User: What surface does this nanobody cover on its target, a bacterial pyridoxamine 5'-phosphate oxidase family protein?

Target: MEVTTFSDMQAEFLVRVNQAVYCNMATVDRHNRPRSRVMHPVWEGSTGWVISWPETPKFRHLAHNPQVSLAYLADPYKPVYVDATAEWLTDRAEQMRVWDYYKTVPPPMGFDPEPHYGSIDHHHFGLLRLIPWRIELYTLNGESVIWRQTSG

Starting nanobody: EVQLVESGGGLVQPGGSLRLSCAASGRGFSTYDMGWFRQAPGKGRELVASIEKDGDDTYYPDSVEGRFTISRDNAKRMVYLQMNSLRAEDTAVYYCAAKKEWGGLVIFYYWGQGTQVTVSS

Folding the sequences together gives this model.
């Protein structure tokens, strides 16, 4: 089934991503090969947020190609696939807003970032914004649900 | 865990070159991403090079891009930093670090003791 608004899948999306908490995020390296690592996004509507250090190999991958693929696999017969663009967000007001937003989201998805980073002013602080263009709630023994962001 | 020992530091004139080495002991060296950091007097530690566990991807900040090259040899459990076209502002203690990332966070570093690099005429 294909839905036209994210709100039509949002409840089930949140159930599955809260059950898994962690996802595999694939990026594309400079040789056009997929590379993967575990990530812990916090979701605000259809937008994913990741507080992360920018001084890692994924920084180079995202500079080369901003496309990412996320897979949530708490139940292997009901995965969530997210196809998105990722960008490092440098807007300080939005960084501060998202830092506070992390604390409002219930555990295990949300958490207080301060024990991990000290403060938002830590020199390794970075914020990734994940903007999905396709989300699939895959269901082996039932109907899968797909949302696509409409082009503007 | 990994123990790291740096060597190869010294005094060099501006425009010169040095090659730093980092010898690793302990288990699992090939499973860590590796980095070189530097700390000038009165400043915090600054990442100057990073290399993935497989050696395929590297990262350099703009201040050293094109002058510094990180490499690793997993069979010998070695990490290297080739520093060319050295400048006075490169003067610092250089540290080798092993790191792991989880959930977008760097979970921990294992640090060496550091090796001094001094660039002066």
């Amino acid at each position: 089934m294909e839905v036209t608004t994210f709100s039509d899948m949002q409840a089930e999306f949140l159930v599955r991503v809260n059950q898994a908490v962690y996802c595999n995020m694939a990026t594309v390296d400079r040789h056009n090969r997929p590379r993967s690592r575990v990530m812990h996004p916090v979701w605000e509507g259809s937008t994913g947020w990741v507080i992360s250090w920018p001084e890692t190999p994924k920084f180079r991958h995202l500079a080369h190609n901003p496309q990412v693929s996320l897979a949530y696999l708490a139940d292997p017969y009901k995965p969530v696939y997210v196809d998105a663009t990722a960008e490092w967000l440098t807007d300080r007001a939005e960084q501060m807003r998202v830092w506070d937003y992390y604390k409002t989201v219930p555990p295990p998805m949300g958490f207080d970032p301060e024990p991990h980073y000290g403060s938002i002013d830590h020199h390794h602080f970075g914020l990734l914004r994940l903007i999905p263009w396709r989300i699939e709630l895959y269901t082996l023994n039932g109907e899968s649900v797909i949302w696509r962001q409409t082009s503007g | 865990e990994v123990q790291l020992v740096e060597s190869g530091g010294g005094l060099v004139q501006p425009g010169g070159s040095l090659r730093l080495s980092c010898a690793a002991s302990g288990r699992g060296f090939s499973t860590y991403d590796m980095g070189w950091f530097r700390q000038a007097p009165g400043k915090g530690r600054e990442l100057v090079a990073s290399i993935e566990k497989d050696g395929d991807d590297t990262y350099y900040p703009d201040s050293v891009e094109g002058r510094f090259t990180i490499s690793r040899d997993n069979a010998k459990r070695m990490v290297y930093l080739q520093m060319n076209s050295l400048r006075a502002e490169d003067t610092a203690v250089y540290y080798c670090a092993a790191k792991k990332e989880w959930g977008g966070l760097v979970i921990f570093y294992y640090w060496g003791q550091g090796t001094q690099v001094t660039v002066s005429s």

Advisor: It covers a patch of helices, strands and loops with many basic residues (R30, R33, R35, K58, R60) and several aromatic ones (Y22, W53, F59, Y117). The structures and binding effects described here are all computed predictions, not laboratory measurements. Numbering runs sequentially along each chain, without an antibody scheme.

In the binder's CDR2 loop, E52, D54, D56 and D57 form salt bridges with target arginines, while Y59 rests against target E55 and F59. In CDR3, E101 pairs with target K58, W102 meets target Y22 and V38, and G103 and G104 make backbone hydrogen bonds. Binder L105 lies against target H116 and Y117, and binder V106 against target W53. This design is the first baseline.

User: Is binding lost with G104→F in the binder's CDR3?

Advisor: No, it's predicted to be preserved. Glycine's backbone hydrogen bond to target S52 gives way to one with Y117, and the new ring touches target F111 and H116. Binder D56 and E101 pick up contacts too, but L105 loses target Y117. The gains and losses seem to cancel, and the baseline stays.

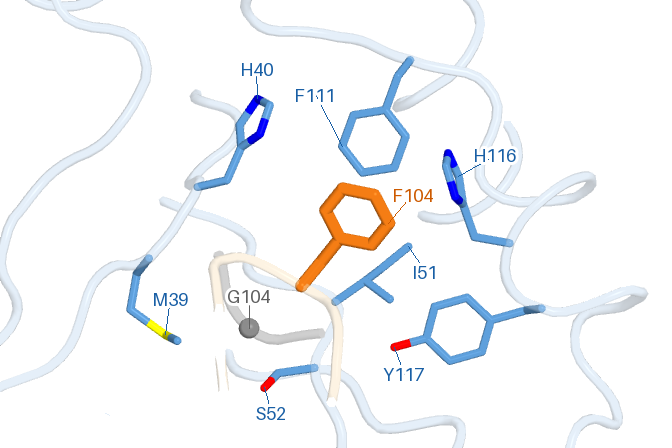
The G104→F swap, with the old residue in gray, the new one in orange and target residues, including S52, F111, H116 and Y117, in blue. Only one of the repeated predictions is pictured each time, with dashes for its possible hydrogen bonds; a bond that most other predictions lack is treated as absent in the text.

User: If we make G104→L, do we lose affinity?

Advisor: No, predicted affinity is kept. Leucine makes the same exchange of hydrogen bonds and nestles among target I51, F111, H116 and Y117. Binder L105 again loses target Y117, so the added hydrophobic contact may come at its neighbor's expense. The swap isn't kept.

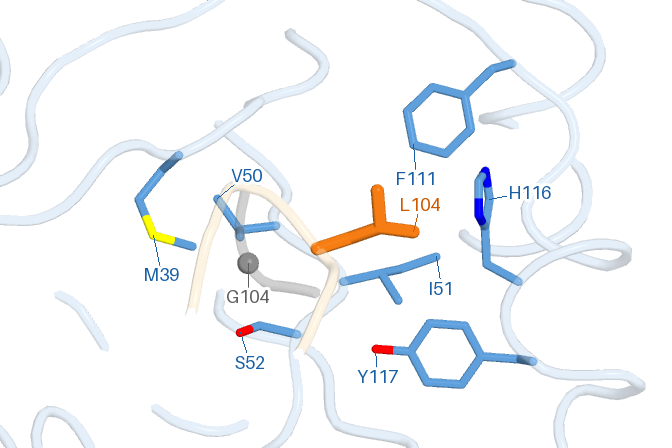
G104→L beside target I51, S52, F111, H116 and Y117.

User: Is the E101→Q variant a stronger binder?

Advisor: No, it's predicted to bind about as well. Glutamine has glutamate's length without its charge, so the salt bridge to target K58 becomes a hydrogen bond, and the side chain leans on target T56. Binder D57 also gains contact with target P57, and binder G104 a backbone hydrogen bond with target W53. The charge at 101 appears dispensable here, but the baseline doesn't change.

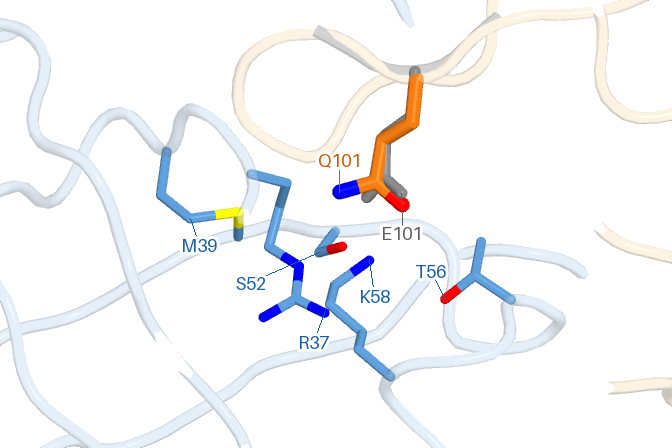
E101→Q with target T56 and K58.

User: Is binding lost with D56→E + D57→G in CDR2?

Advisor: No, the prediction is a gain. The longer glutamate at 56 keeps the salt bridge to target R33 but drops a backbone hydrogen bond to R30. Glycine at 57 gives up a salt bridge to target R30 and a hydrogen bond to H61, and only grazes P57.

Further away, binder Y59 and E101 now touch target T56, and the backbone of binder G104 bonds with that of target W53. This suggests a small resettling of the interface, though this design alone can't show which swap helps. It becomes the baseline.

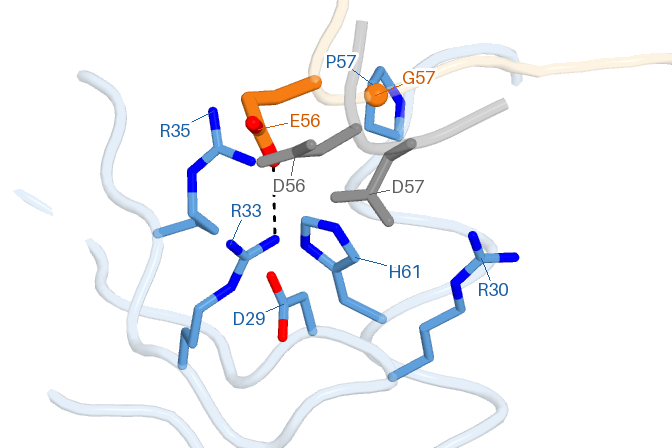
D56→E + D57→G with target R30, R33, P57 and H61.

User: If we make G103→A in CDR3, do we lose affinity?

Advisor: No, computed affinity holds about level. Alanine retains glycine's backbone hydrogen bond with target V38 and adds contact with target Y22, while binder framework residue R45 loses a backbone hydrogen bond to target H123. There seems to be room for a methyl group, but the baseline keeps glycine.

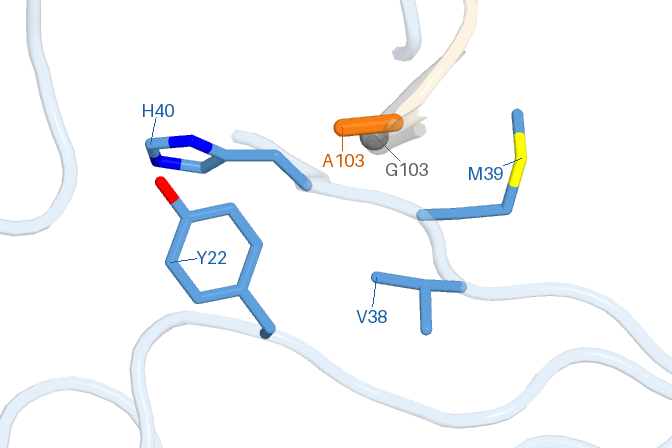
G103→A next to target Y22 and V38.

User: Is the W102→N variant a stronger binder?

Advisor: No, it's predicted to be far weaker. Tryptophan lays its broad ring against target Y22 and V38, whereas with asparagine the nanobody can't be placed reliably on the target. A small polar amide is probably a poor substitute on that hydrophobic surface, so W102 stays.

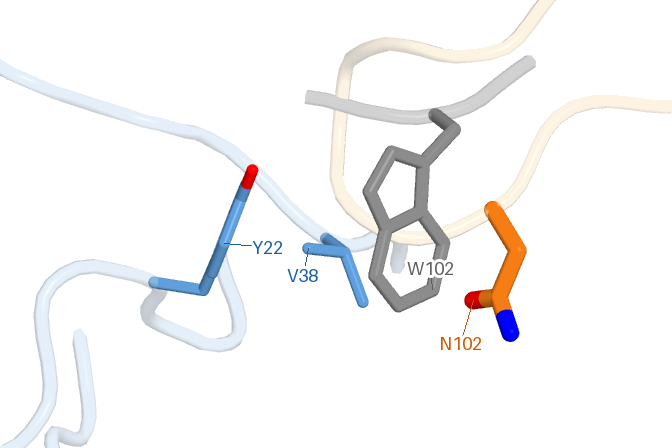
W102→N laid onto the baseline's pose, with target Y22 and V38.

User: Is binding lost with E101→M + G104→S?

Advisor: Yes, predicted binding declines sharply. In the baseline, E101 touches target T56 and pairs with K58, while G104 makes backbone hydrogen bonds to target S52 and W53. The variant has no trustworthy arrangement to compare with that. Methionine can't form the salt bridge, and serine restricts the backbone more than glycine, so either or both could be responsible. Neither is kept.

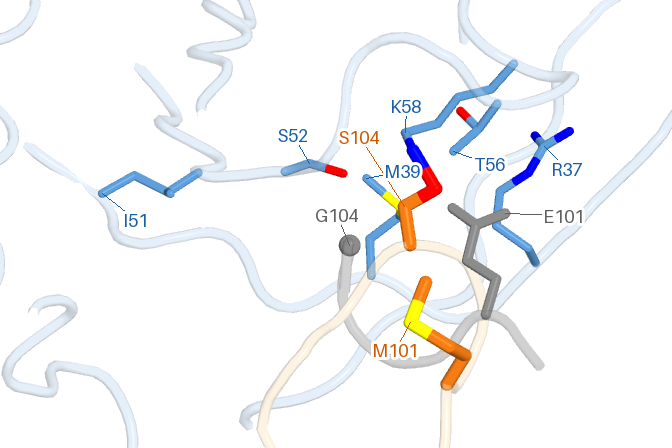
E101→M + G104→S with target S52, T56 and K58.

User: If we make E101→D, do we lose affinity?

Advisor: Yes, predicted affinity falls. Aspartate still forms the salt bridge with target K58, but it is one carbon shorter and no longer touches target T56. Since glutamine reaches T56 and is tolerated in the starting design, length may matter more than charge here. E101 stays.

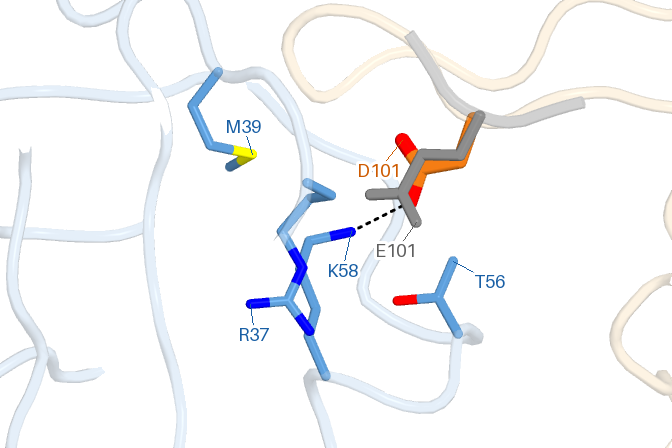
E101→D near target T56 and K58.

User: Is the Y59→R variant, in CDR2, a stronger binder?

Advisor: No, it's expected to be a much weaker one. Tyrosine spreads across target E55, T56, F59 and R60, and with arginine the binder's position becomes uncertain. Losing the flat ring and bringing positive charge toward a basic surface are both plausible causes. The baseline keeps Y59.

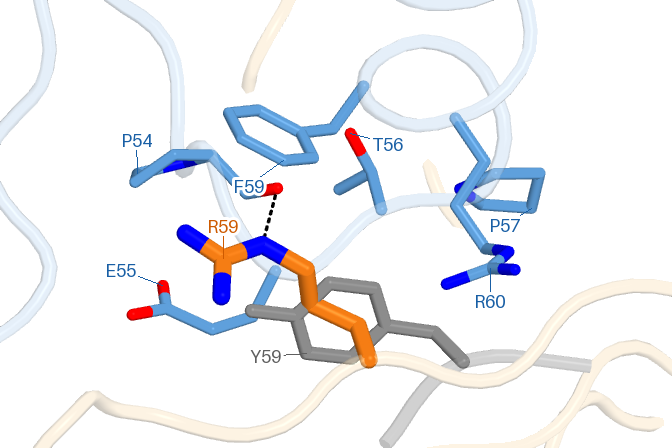
Y59→R with target E55, T56, F59 and R60.

User: Is binding lost with G104→Y?

Advisor: Yes, modelled binding drops steeply, and the swap is discarded. Glycine's backbone bonds to target S52 and W53, but no dependable complex emerges with tyrosine. The similar phenylalanine is tolerated in the starting design, so size alone doesn't explain this. The added hydroxyl or the changed baseline could be the difference.

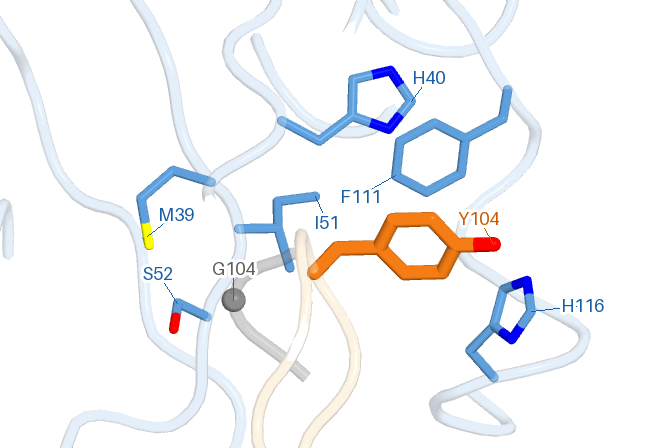
G104→Y among target I51, S52, F111 and H116.

User: If we make G104→L on this baseline, do we lose affinity?

Advisor: Yes, predicted affinity falls a long way. The swap that is neutral in the starting design now leaves the binder without a convincing placement. One possibility is that, with the CDR2 swaps present, the loop depends on glycine to hold its backbone against target S52 and W53. G104 stays.

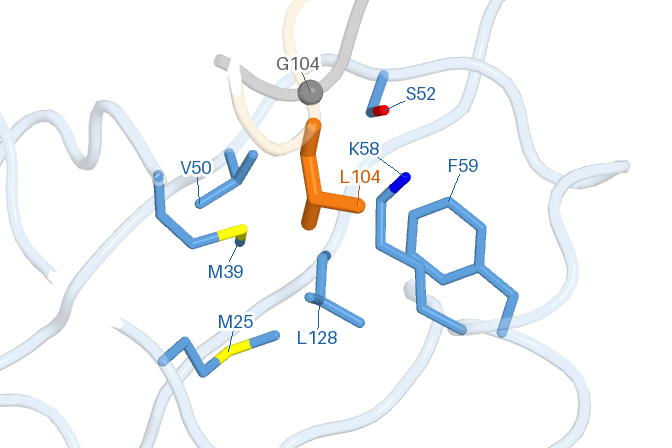
G104→L with target M39, V50, S52 and K58.

User: Is the G57→V + W102→V variant a stronger binder?

Advisor: No, it's far weaker in the prediction. Baseline G57 only brushes target P57, while W102 covers target Y22 and V38, and the variant's contacts are too uncertain to describe. The asparagine result makes the loss of tryptophan a likely cause, but valine at 57 may contribute. Both swaps are dropped.

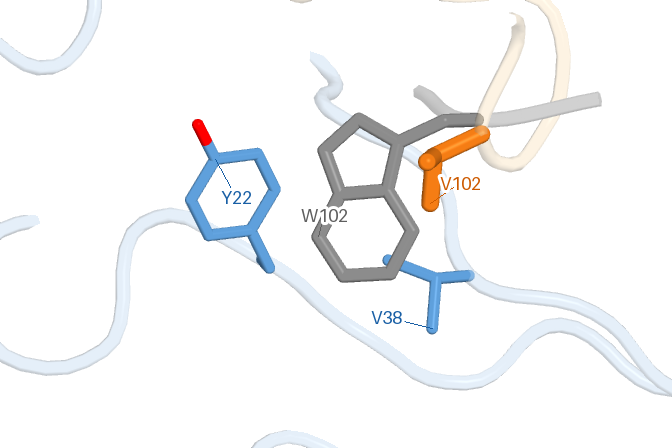
The W102→V swap beside target Y22 and V38.

User: Is binding lost with G57→D?

Advisor: No, predicted binding improves, and this is the new baseline. Where glycine only skims target P57, the restored aspartate sits against P57 and H61 and recovers the salt bridge to R30 and the hydrogen bond to H61. Binder E56 and D57 both lie near the target's negative D29, but the gains apparently outweigh that repulsion.

This design differs from the start only by D56→E, which identifies that swap as the useful half of the earlier pair.

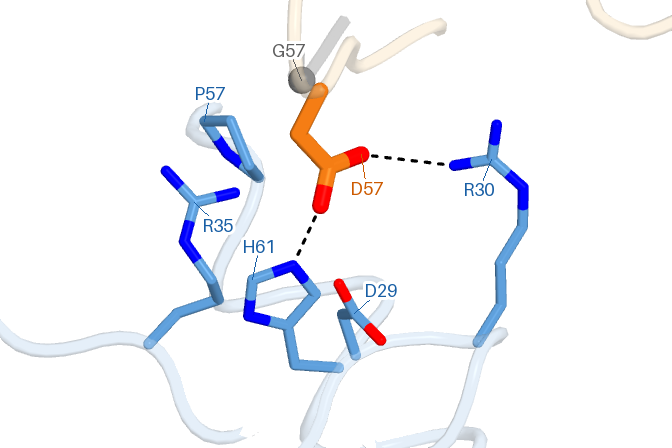
G57→D with target D29, R30, P57 and H61.

User: If we make G104→L with D57 restored, do we lose affinity?

Advisor: Yes, computed affinity falls greatly, so glycine stays. Leucine reaches target I51, F111, H116 and Y117 and makes a backbone hydrogen bond to Y117, but the bonds to S52 and W53 disappear. Binder Y59 also loses target T56 and R60, although binder D54 gains a salt bridge with target R35.

The starting design has neither the W53 bond nor those Y59 contacts to lose, which may be why it tolerates leucine.

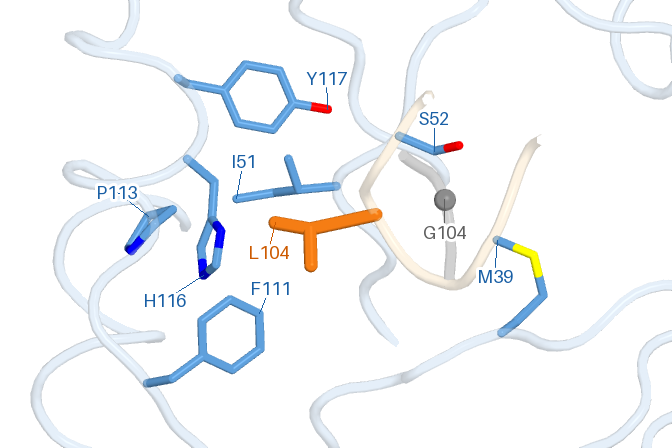
G104→L amid target I51, S52, F111, H116 and Y117.

User: Is the G103→A variant of this baseline a stronger binder?

Advisor: Yes, it's predicted to be stronger, and it becomes the baseline. Alanine keeps the backbone hydrogen bond with target V38. Binder E56 is no longer close to target D29, and binder G104 loses its bond to target S52. Less repulsion or a stiffer loop might help, but the contacts don't clearly explain why the swap helps with D57 present and is neutral with G57.

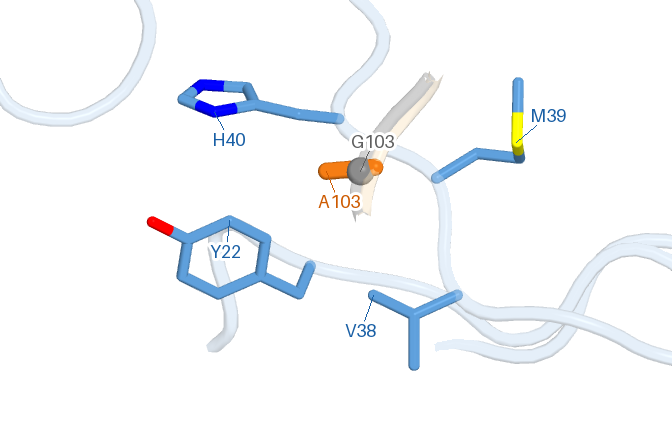
G103→A with target Y22, V38, M39 and H40.

User: Is binding lost with G104→A?

Advisor: Yes, binding is predicted to decline severely, and the swap isn't kept. Glycine bonds backbone to backbone with target W53, while the alanine variant has no well-defined fit. That a single methyl group costs so much suggests this loop now needs a close approach or a backbone shape that glycine allows.

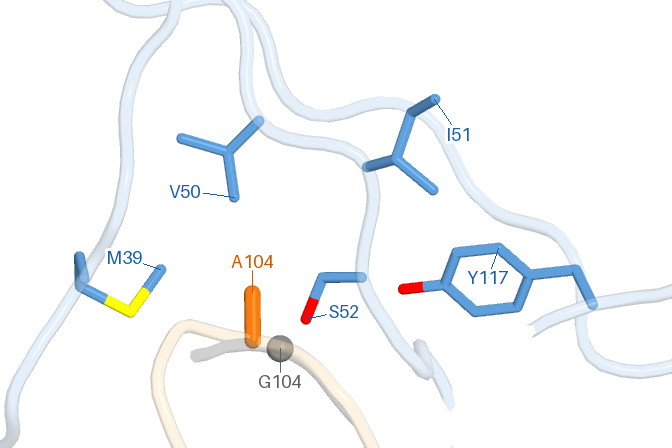
G104→A near target V50, I51, S52 and Y117.

User: Which design is best overall?

Advisor: The one carrying D56→E + G103→A. It's predicted to bind far better than the start, with moderate confidence in the modelled interface.

Its sequence: EVQLVESGGGLVQPGGSLRLSCAASGRGFSTYDMGWFRQAPGKGRELVASIEKDGEDTYYPDSVEGRFTISRDNAKRMVYLQMNSLRAEDTAVYYCAAKKEWAGLVIFYYWGQGTQVTVSS

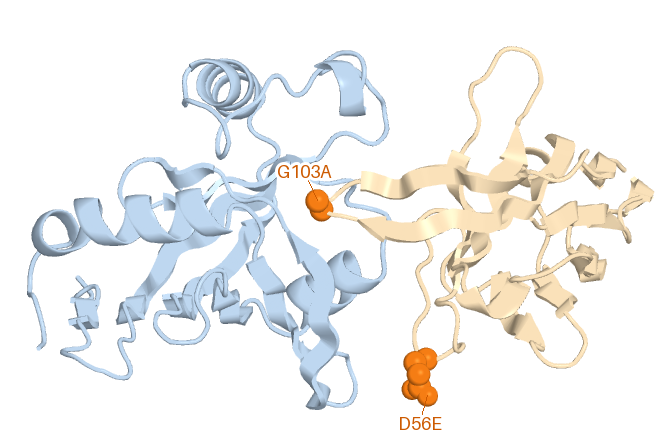
The whole complex, with the target in pale blue, the binder in pale orange and the side chains from D56→E + G103→A as orange spheres.

User: What does this target want from a binder?

Advisor: The predictions favor acidic side chains facing its basic residues: binder E52 at target R35, E56 at R33, D57 at R30, and framework D62 and E65 at R60. Glutamate is preferred to aspartate at binder position 56, and aspartate to glycine at 57. Position 101 seems to need a polar side chain long enough to meet both target T56 and K58.

They also favor aromatic rings at binder 59, across target E55, T56, F59 and R60, and at binder 102, against target Y22. Hydrophobic residues complete the modelled interface, with binder L105 on target H116 and Y117, and binder V106 and F108 on target W53, though no swap tests them. Small residues suit the CDR3 stretch whose backbone bonds to target V38 and W53: alanine at 103, alongside E56 and D57, and glycine at 104.

They disfavor giving up the binder's W102, putting arginine at 59, shortening 101 to aspartate, and replacing G104 once E56 is present, even with a side chain that adds hydrophobic contact.